# Reading an Arginine-Rich Surface, One Substitution at a Time

The target here is a DUF302 domain-containing protein from Polyangiaceae, a family of bacteria. The binder is a small designed protein of 94 residues. Everything below, structures and outcomes alike, was computed rather than measured, so each statement about binding is a forecast and not a lab result.

Target sequence: MKEHNRLRIERLTARYARRIEETRPTAEAEFLREFDALRERVLRPQMEEFAGELRKAGHAPRLVFDEGHGRPSIELALGLREATATRNVVGFCVIRWTGYPLQVLAYLEVNPTPFDLDRFARPADVSPERVEQLLVEAIEQILVCNAP

Starting design: SDDDEGLSEEEKKEKRQKEMEEIEKEFKEILEKIKKEFYPFMGKFWDESNEIVAKTGSEELKDILEKIYDELFKDFRHFKVGFELELKDELELV

Modelled complex:
């Protein structure tokens, strides 16, 4: 066996073992419980606070929850006053891709352009300070992109 | 030569780095091409859906079309992240 092929097999075998550990059903269940806690303790309260400020300005924010297909999420959907029907959302979701560990994605959609704001290996990596910053940046982008 | 023979450890490291950069560039160009097709399609879908709903006045059709729109974007979000995860896997083998 050529040496470079031996090394390649060793790397592939190591990756296989790592994926088994990181994708065990118990690891995924723990991840999802942590995300639920993050969503209720940090994401929802902060999104509600920003929604309150946006309502004072005459806008129509809504919080949207999804549990479908083991890919839970929470979004702040923002209807801007005097704007045409457009899709403006900032959210956090669990990303599921077969054979890979779960992760958290923070995203922004300003129709027609979506943006990835940040990615987190664990829900515990999502600090309240980071969430506040991401929401401010997302709302700014929504307001700028929809400005006349 | 495209072999490692006669290369210093620094030259081997630089060669691997260039290979990784080329693979990353090629993958990202593919993803950008897909985005350039998908996002305009979704915008068109949105506009045409609103026109059909306005013409029919059907709230049921509106709900169905909005659900389809949301599910397509959700699936594309996962595809985009998954595509990048697959890229990372290929780079580990360089």
């Amino acid at each position: 066996m050529k040496e470079h092929n031996r090394l390649r097999i060793e790397r592939l075998t190591a990756r296989y073992a790592r994926r088994i550990e990181e994708t065990r059903p118990t690891a995924e269940a723990e991840f999802l419980r942590e995300f639920d806690a993050l969503r209720e303790r940090v994401l929802r309260p902060q999104m509600e606070e920003f929604a309150g400020e946006l309502r004072k300005a005459g806008h129509a924010p809504r919080l949207v929850f999804d549990e479908g297909h083991g890919r839970p999420s929470i979004e702040l959907a923002l209807g801007l006053r005097e704007a045409t029907a457009t899709r403006n959302v900032v959210g956090f979701c669990v990303i599921r891709w077969t054979g890979y560990p779960l992760q958290v994605l923070a995203y922004l959609e300003v129709n027609p352009t979506p943006f990835d704001l940040d990615r987190f290996a664990r829900p515990a990596d999502v600090s309240p300070e980071r969430v506040e910053q991401l929401l401010v940046e997302a709302i700014e982008q929504i307001l700028v992109c929809n400005a006349p | 030569s495209d072999d490692d023979e006669g290369l210093s450890e620094e030259e081997k490291k630089e060669k691997r780095q260039k290979e990784m950069e080329e693979i990353e560039k090629e993958f990202k160009e593919i993803l950008e091409k897909i985005k350039k097709e998908f996002y305009p399609f979704m915008g068109k879908f949105w506009d045409e859906s609103n026109e059909i709903v306005a013409k029919t006045g059907s709230e049921e059709l509106k709900d169905i079309l909005e659900k389809i729109y949301d599910e397509l974007f959700k699936d594309f979000r996962h595809f985009k992240v998954g595509f990048e995860l697959e890229l990372k896997d290929e780079l580990e083998l360089v």

## The site and the starting design

The target's site mixes charge with flat, greasy patches. One helix lines up R8, R11, R15, R18 and R19, with L12 among them. A loop offers two aromatic residues, W97 and Y100. Further along lie R71, R87 and R119, the acids D66, E109 and D116, and the prolines P112 and P114.

The binder met this surface mostly with its second helix. Near one end of the contact area, Y69 and F73 sat against R87, E109 and P114. In the middle, R77 paired with E109 and H78 lay over R71 and I95. Toward the other end, L85, E86 and D89 reached Y100, while D89 and E92 formed salt bridges with the arginine helix. From helix 1, Y39 rested on P114.

## Helix 2 beside D66 and R119

Step 1 was K74N, made on the starting design. Binding verdict, K74N in the binder: predicted steady. The binder's K74 had formed a salt bridge with the target's D66. N74 carries no charge, so that pairing went, leaving only a marginal contact with R71. The salt bridge probably contributed little to the predicted binding. The running best stayed as it was, with K74.

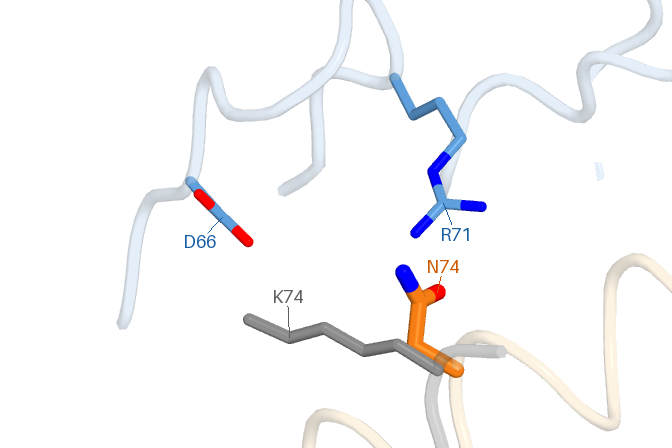
K74N on the binder, with the old side chain in gray, the new one in orange and target residues D66 and R71 in blue. Dashes in these pictures mark polar contacts in a single prediction; the text follows the consensus of the predictions, so the two can differ.

Step 2 was K88E. Now, when it comes to K88E, binding to the target was predicted to get better. K88 had no steady partner on the target, whereas E88 formed a salt bridge with R119. Nearby, L85 now also packed on Q103, and the backbones of E92 and L93 hydrogen-bonded to R11 and R8. The likely reason is charge: an acid suits a neighborhood rich in arginine better than a lysine does. K88E was carried forward into the new running best.

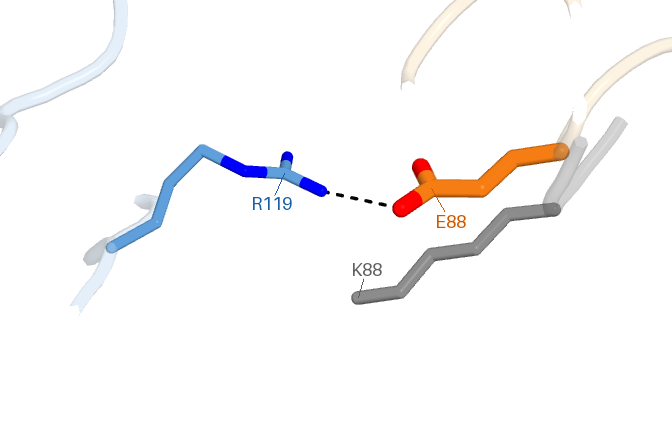
K88E on the binder, beside target residue R119.

## Around W97, Y100 and the arginine helix

Step 3 combined Y69I, G82Q and E86Y. Together, these substitutions were predicted to reduce affinity for the target by a large margin. Before, Y69 packed on R87, G82 came just within reach of W97, and E86 hydrogen-bonded to W97 and Y100. Afterwards the model could not place the binder with confidence, so no new contacts can be read. Bulk may be part of it, since glutamine put a side chain close to W97 where glycine had none, but the three were never separated here. The running best was unchanged.

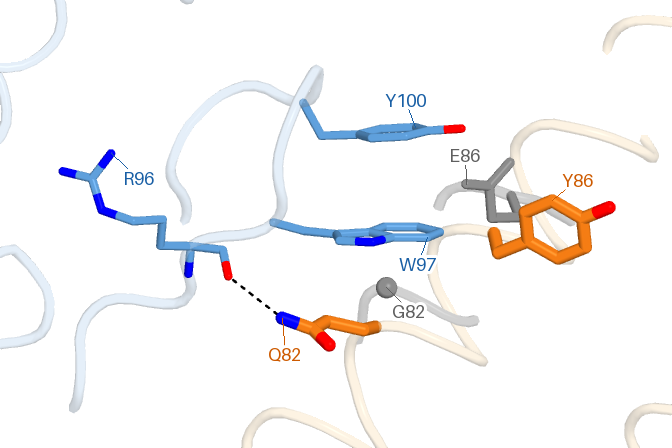
G82Q and E86Y on the binder, near target residues R96, W97 and Y100.

Step 4 paired L85N with L93K. The two left the binder a weaker binder, by prediction. N85 still packed on Y100 and gained hydrogen bonds to Q103 and R119. At the other position, L93 had packed on R8 and L12, and K93 found no steady contact at all. Backbone hydrogen bonds from D89 to R15 and from E92 to R11 also disappeared. A lysine facing a row of arginines probably meets repulsion, although the pair was tested only together. Neither substitution was kept.

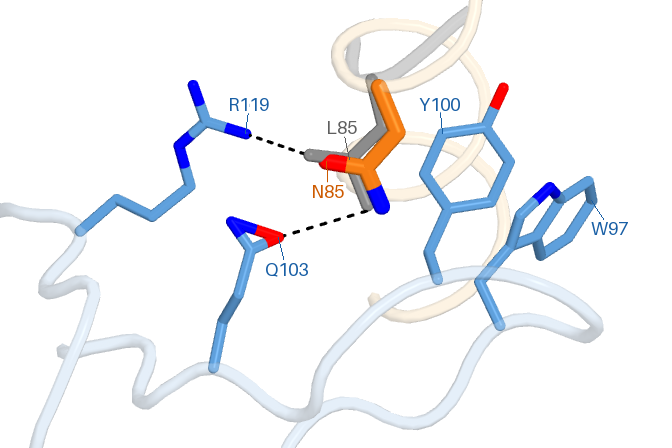
L85N on the binder, near target residues W97, Y100, Q103 and R119.

Step 5 brought together E88H, D89E and E92W. After these three, the binder likely binds much more loosely. H88 lost the salt bridge with R119. E89 held on to R15 and Y100 but lost its salt bridge with R19 and its hydrogen bond to Y100. W92 made no steady contact, where E92 had paired with R15 and R18. A neutral tryptophan cannot replace those charge pairs, which may explain part of the drop. The running best kept all three acids.

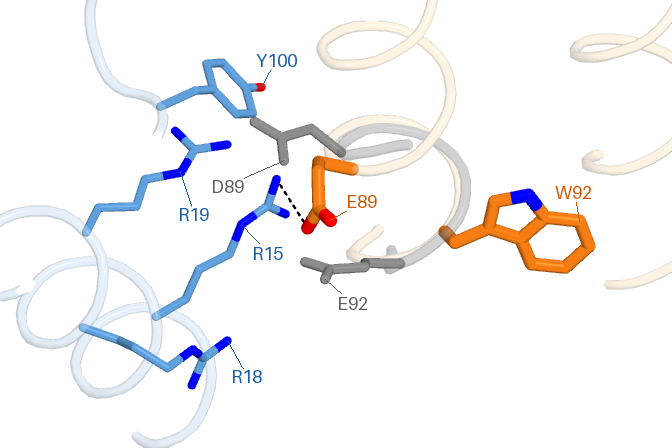
D89E and E92W on the binder, near target residues R15, R18, R19 and Y100.

Step 6 was E86F alone. Binding verdict, E86F in the binder: predicted to be far worse. E86 had hydrogen-bonded to both W97 and Y100 and packed on Y100, while F86 made only slight contact with Y100. The changes spread, too, as D89 and E92 each lost a salt bridge with R15. Phenylalanine's side chain has no hydrogen-bonding group, so it probably could not stand in for the glutamate, even beside aromatic neighbors. E86 stayed.

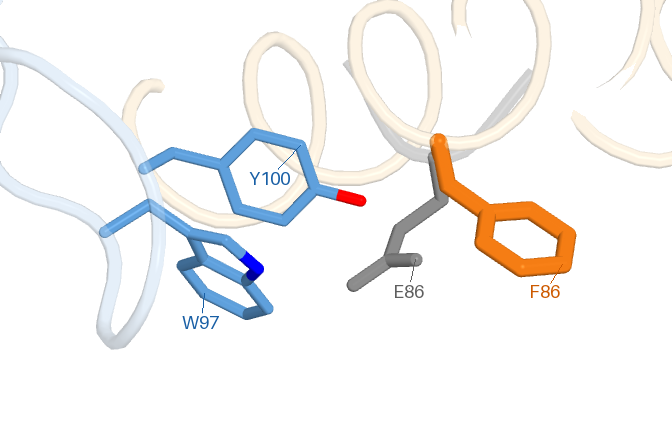
E86F on the binder, beside target residues W97 and Y100.

Step 7 joined R77P, D89Y and L93F. Now, when it comes to this trio, binding to the target was predicted to get far worse. In the running best, R77 packed on L105 and Y107 and formed a salt bridge with E109, D89 held R15, R19 and Y100, and L93 packed on R8 and L12. The model offered no trustworthy placement for the new version. Proline tends to break helices, and putting one in the middle of helix 2 is a plausible cause, but the other two changes may share the blame. None was carried forward.

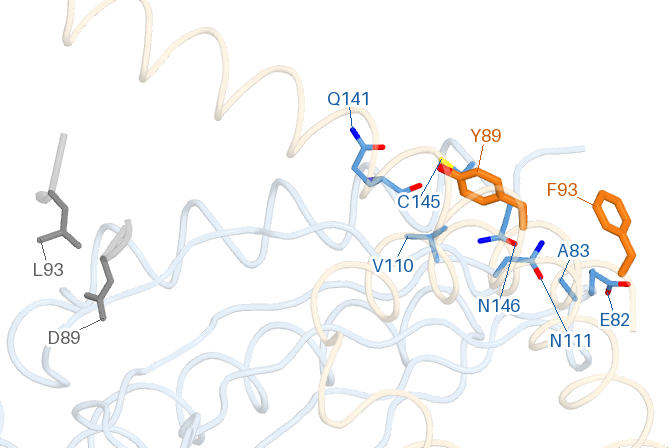
D89Y and L93F, with the variant laid onto the earlier design's pose, near target residues E82, A83, V110, N111, Q141, C145 and N146.

Step 8 combined F73Y, E88L and D89E. As a set, they were predicted to reduce affinity for the target. Y73 kept the packing on E109 and P114, and its side chain added a hydrogen bond to the backbone of P112. E89 kept its salt bridges with R15 and R19 but lost the hydrogen bond to Y100. L88 had no steady contact. Leucine carries no charge to pair with R119, which may account for some of the loss. The running best was unchanged.

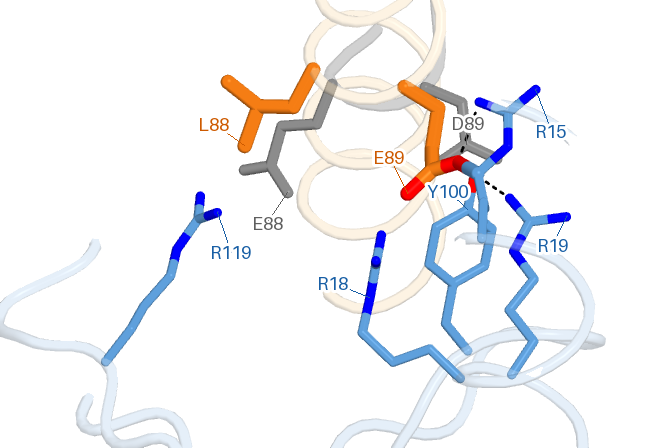
E88L and D89E on the binder, near target residues R15, R18, R19, Y100 and R119.

## The middle of helix 2, from R87 to I95

Step 9 tried E71K, F73M and H78F. They left the binder an equally good binder, by prediction. E71 had sat near D66, a like charge, and K71 simply swapped that for a like charge near R71. M73 packed on E109 and P114 just as F73 had. F78 still packed on R71 and I95, but lost the hydrogen bonds H78 had made to the backbone of V94 and R96. Retained nonpolar packing may have offset that loss. The three were not adopted.

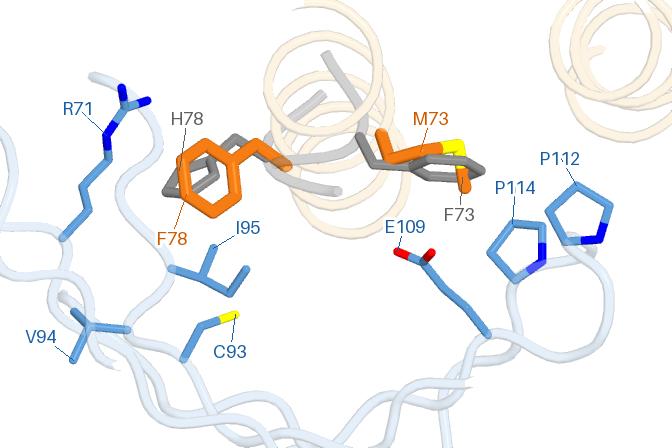
F73M and H78F on the binder, near target residues R71, C93, V94, I95, E109, P112 and P114.

Step 10 put H78Y, G82F and D89Q together. After these, the binder likely binds far more loosely. H78 had packed on R71, I95 and R96, G82 had lain at the edge of W97, and D89 had anchored R15, R19 and Y100. The new pose was too uncertain to interpret. Glutamine is uncharged and cannot form D89's salt bridges, so that is one likely contributor among three. The running best kept H78, G82 and D89.

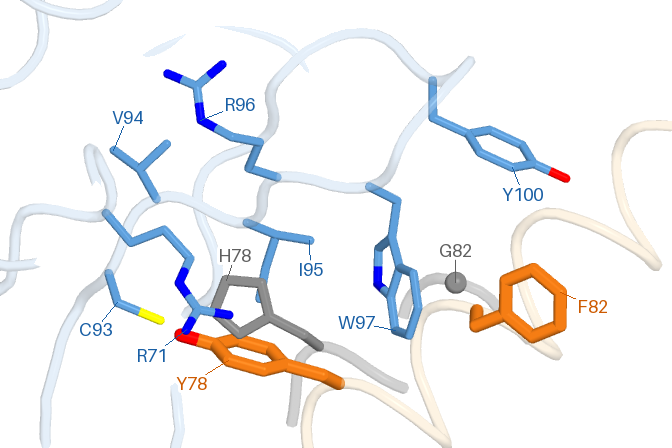
H78Y and G82F on the binder, near target residues R71, C93, V94, I95, R96, W97 and Y100.

Step 11 paired D70N with H78N. Binding verdict, D70N and H78N in the binder: predicted to have improved. N70 replaced a salt bridge with R87 by a hydrogen bond to the same residue. N78 kept its packing on R71 and I95 and its hydrogen bond to the backbone of R96, but gave up the one to V94. K74 gained a hydrogen bond to the backbone of G68, while E86 lost its bond to Y100. With contacts both won and lost, they do not clearly explain the gain. Both substitutions were carried forward.

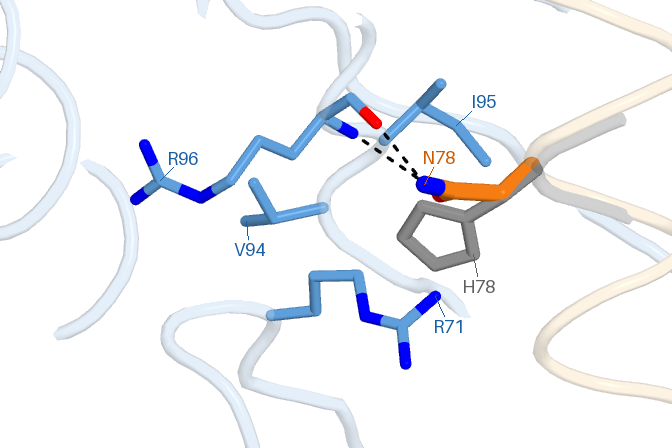
H78N on the binder, near target residues R71, V94, I95 and R96.

Step 12 combined E60K, Y69F and F73M. Now, when it comes to this set, binding to the target was predicted to get better. Residue 60 had no steady contact with the target before or after. F69 kept the packing on R87 and added P112, M73 stayed against E109 and P114, and the hydrogen bond from E86 to Y100 returned. A fully nonpolar ring may suit the proline at P112, though the credit cannot be divided among the three. All were carried forward into the new running best.

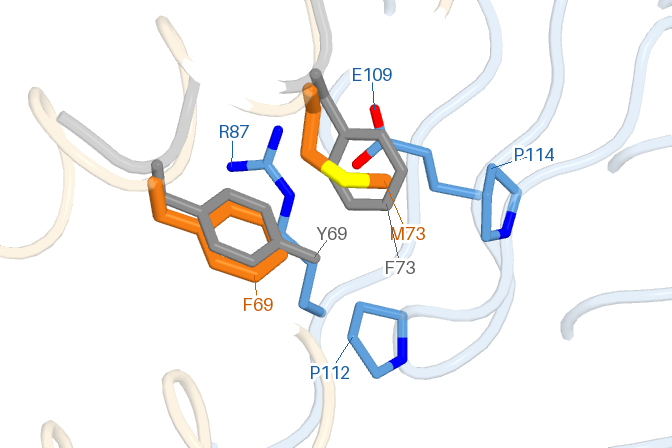
Y69F and F73M on the binder, near target residues R87, E109, P112 and P114.

Step 13 revisited the same stretch with F69Q, M73R and N78Y. Together, they were predicted to reduce affinity for the target greatly. Q69 made no steady contact. R73 gained a salt bridge with E109, but also came close to R87, a like charge. Y78 kept its packing and lost the hydrogen bond to the backbone of R96. Elsewhere, N50 and K74 lost hydrogen bonds to the backbone of A85 and G68. Polar glutamine is probably a poor substitute for a ring against P112, but the set was not taken apart. The running best kept F69, M73 and N78.

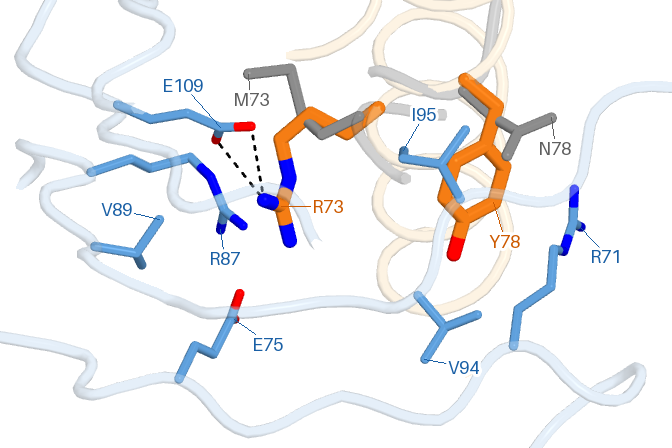
M73R and N78Y on the binder, near target residues R71, E75, R87, V89, V94, I95 and E109.

## Y100, R71 and P114 again

Step 14 was E86T. It left the binder a weaker binder, by prediction. T86 kept a hydrogen bond to W97 but lost both the bond to Y100 and the packing there. The backbone of G82 picked up a hydrogen bond to W97, and the distant salt bridge between the binder's D2 and the target's K2 was lost. Threonine is shorter than glutamate, which probably limits its reach toward Y100. E86 stayed.

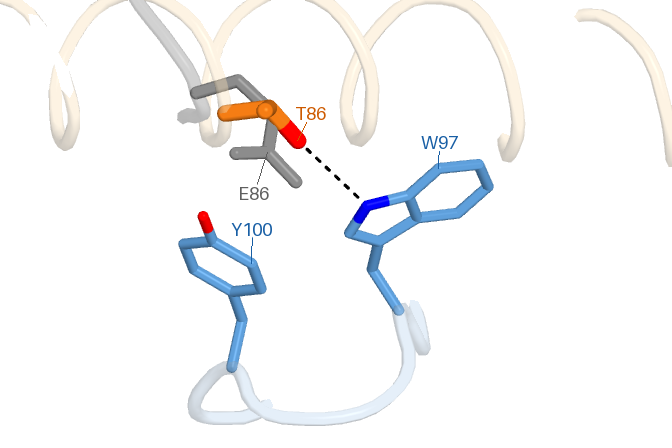
E86T on the binder, beside target residues W97 and Y100.

Step 15 was D75Q. After D75Q, the binder likely binds as before. D75 had formed a salt bridge with R71, and the neutral Q75 barely made contact with it. This salt bridge, too, seems to have added little to the prediction. The running best kept D75.

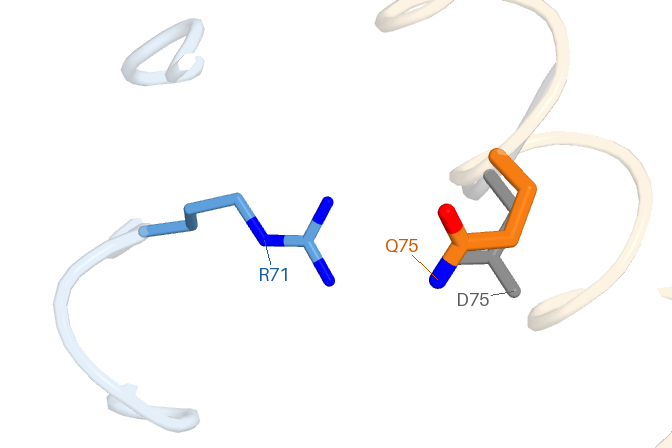
D75Q on the binder, beside target residue R71.

Step 16 was Y39I, on helix 1. Binding verdict, Y39I in the binder: predicted steady. Y39 had packed on T113 and P114, and I39 kept only P114. L85 also lost its packing on Q103. Isoleucine is still nonpolar, which may be enough against a proline. Y39 was retained.

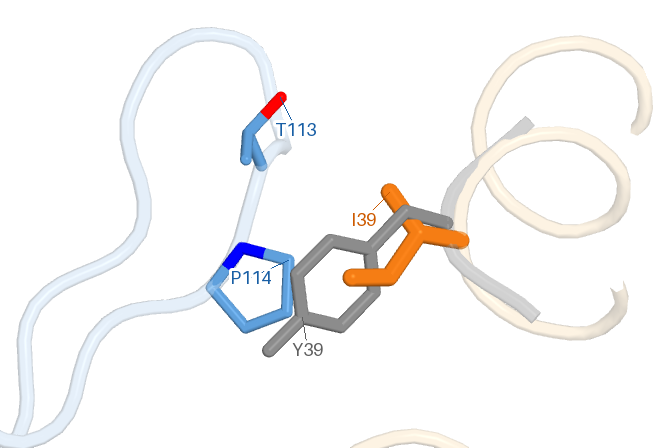
Y39I on the binder, beside target residues T113 and P114.

## The final design

The overall best was the design from step 12, predicted to bind far better than the start. It carries K88E, D70N, H78N, E60K, Y69F and F73M.

Final design: SDDDEGLSEEEKKEKRQKEMEEIEKEFKEILEKIKKEFYPFMGKFWDESNEIVAKTGSEKLKDILEKIFNELMKDFRNFKVGFELELEDELELV

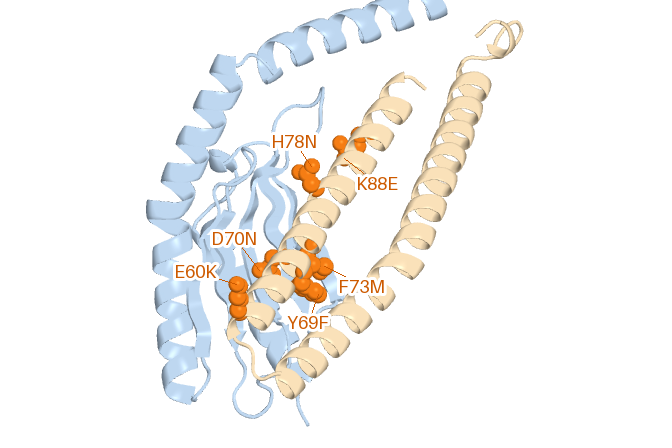
The whole final complex, with the target in pale blue, the binder in pale orange and the side chains that differ from the start as orange spheres.

## What this target wants from a binder

The predictions favor acids where helix 2 faces the target's arginines. The clearest case is E86, which reaches W97 and Y100: phenylalanine and threonine each weakened the predicted binding when tested alone. At position 88, glutamate beside R119 beat lysine on its own, and histidine and leucine appeared only in weaker combinations. D89 and E92 look important for their salt bridges with the arginine helix, but their replacements were always tested alongside other changes.

Nonpolar side chains seem to suit L85 and L93, against Y100 and L12, with the same caution. At 69, an aromatic ring fits R87 and P112. At 73, methionine served at least as well as phenylalanine in the sets that held it, while arginine appeared in a much weaker one. At 78, asparagine was part of a gain, phenylalanine of a neutral set, and tyrosine of two much weaker ones.

What to avoid, with less certainty, is bulk at G82, proline at R77, and a lysine facing the arginine helix. Not every contact deserves protection, either. K74, D75 and Y39 each tolerated a substitution alone, so a visible salt bridge is not proof of a position that matters. The predictions favor guarding E86 and E88 first, and testing the bundled positions one at a time.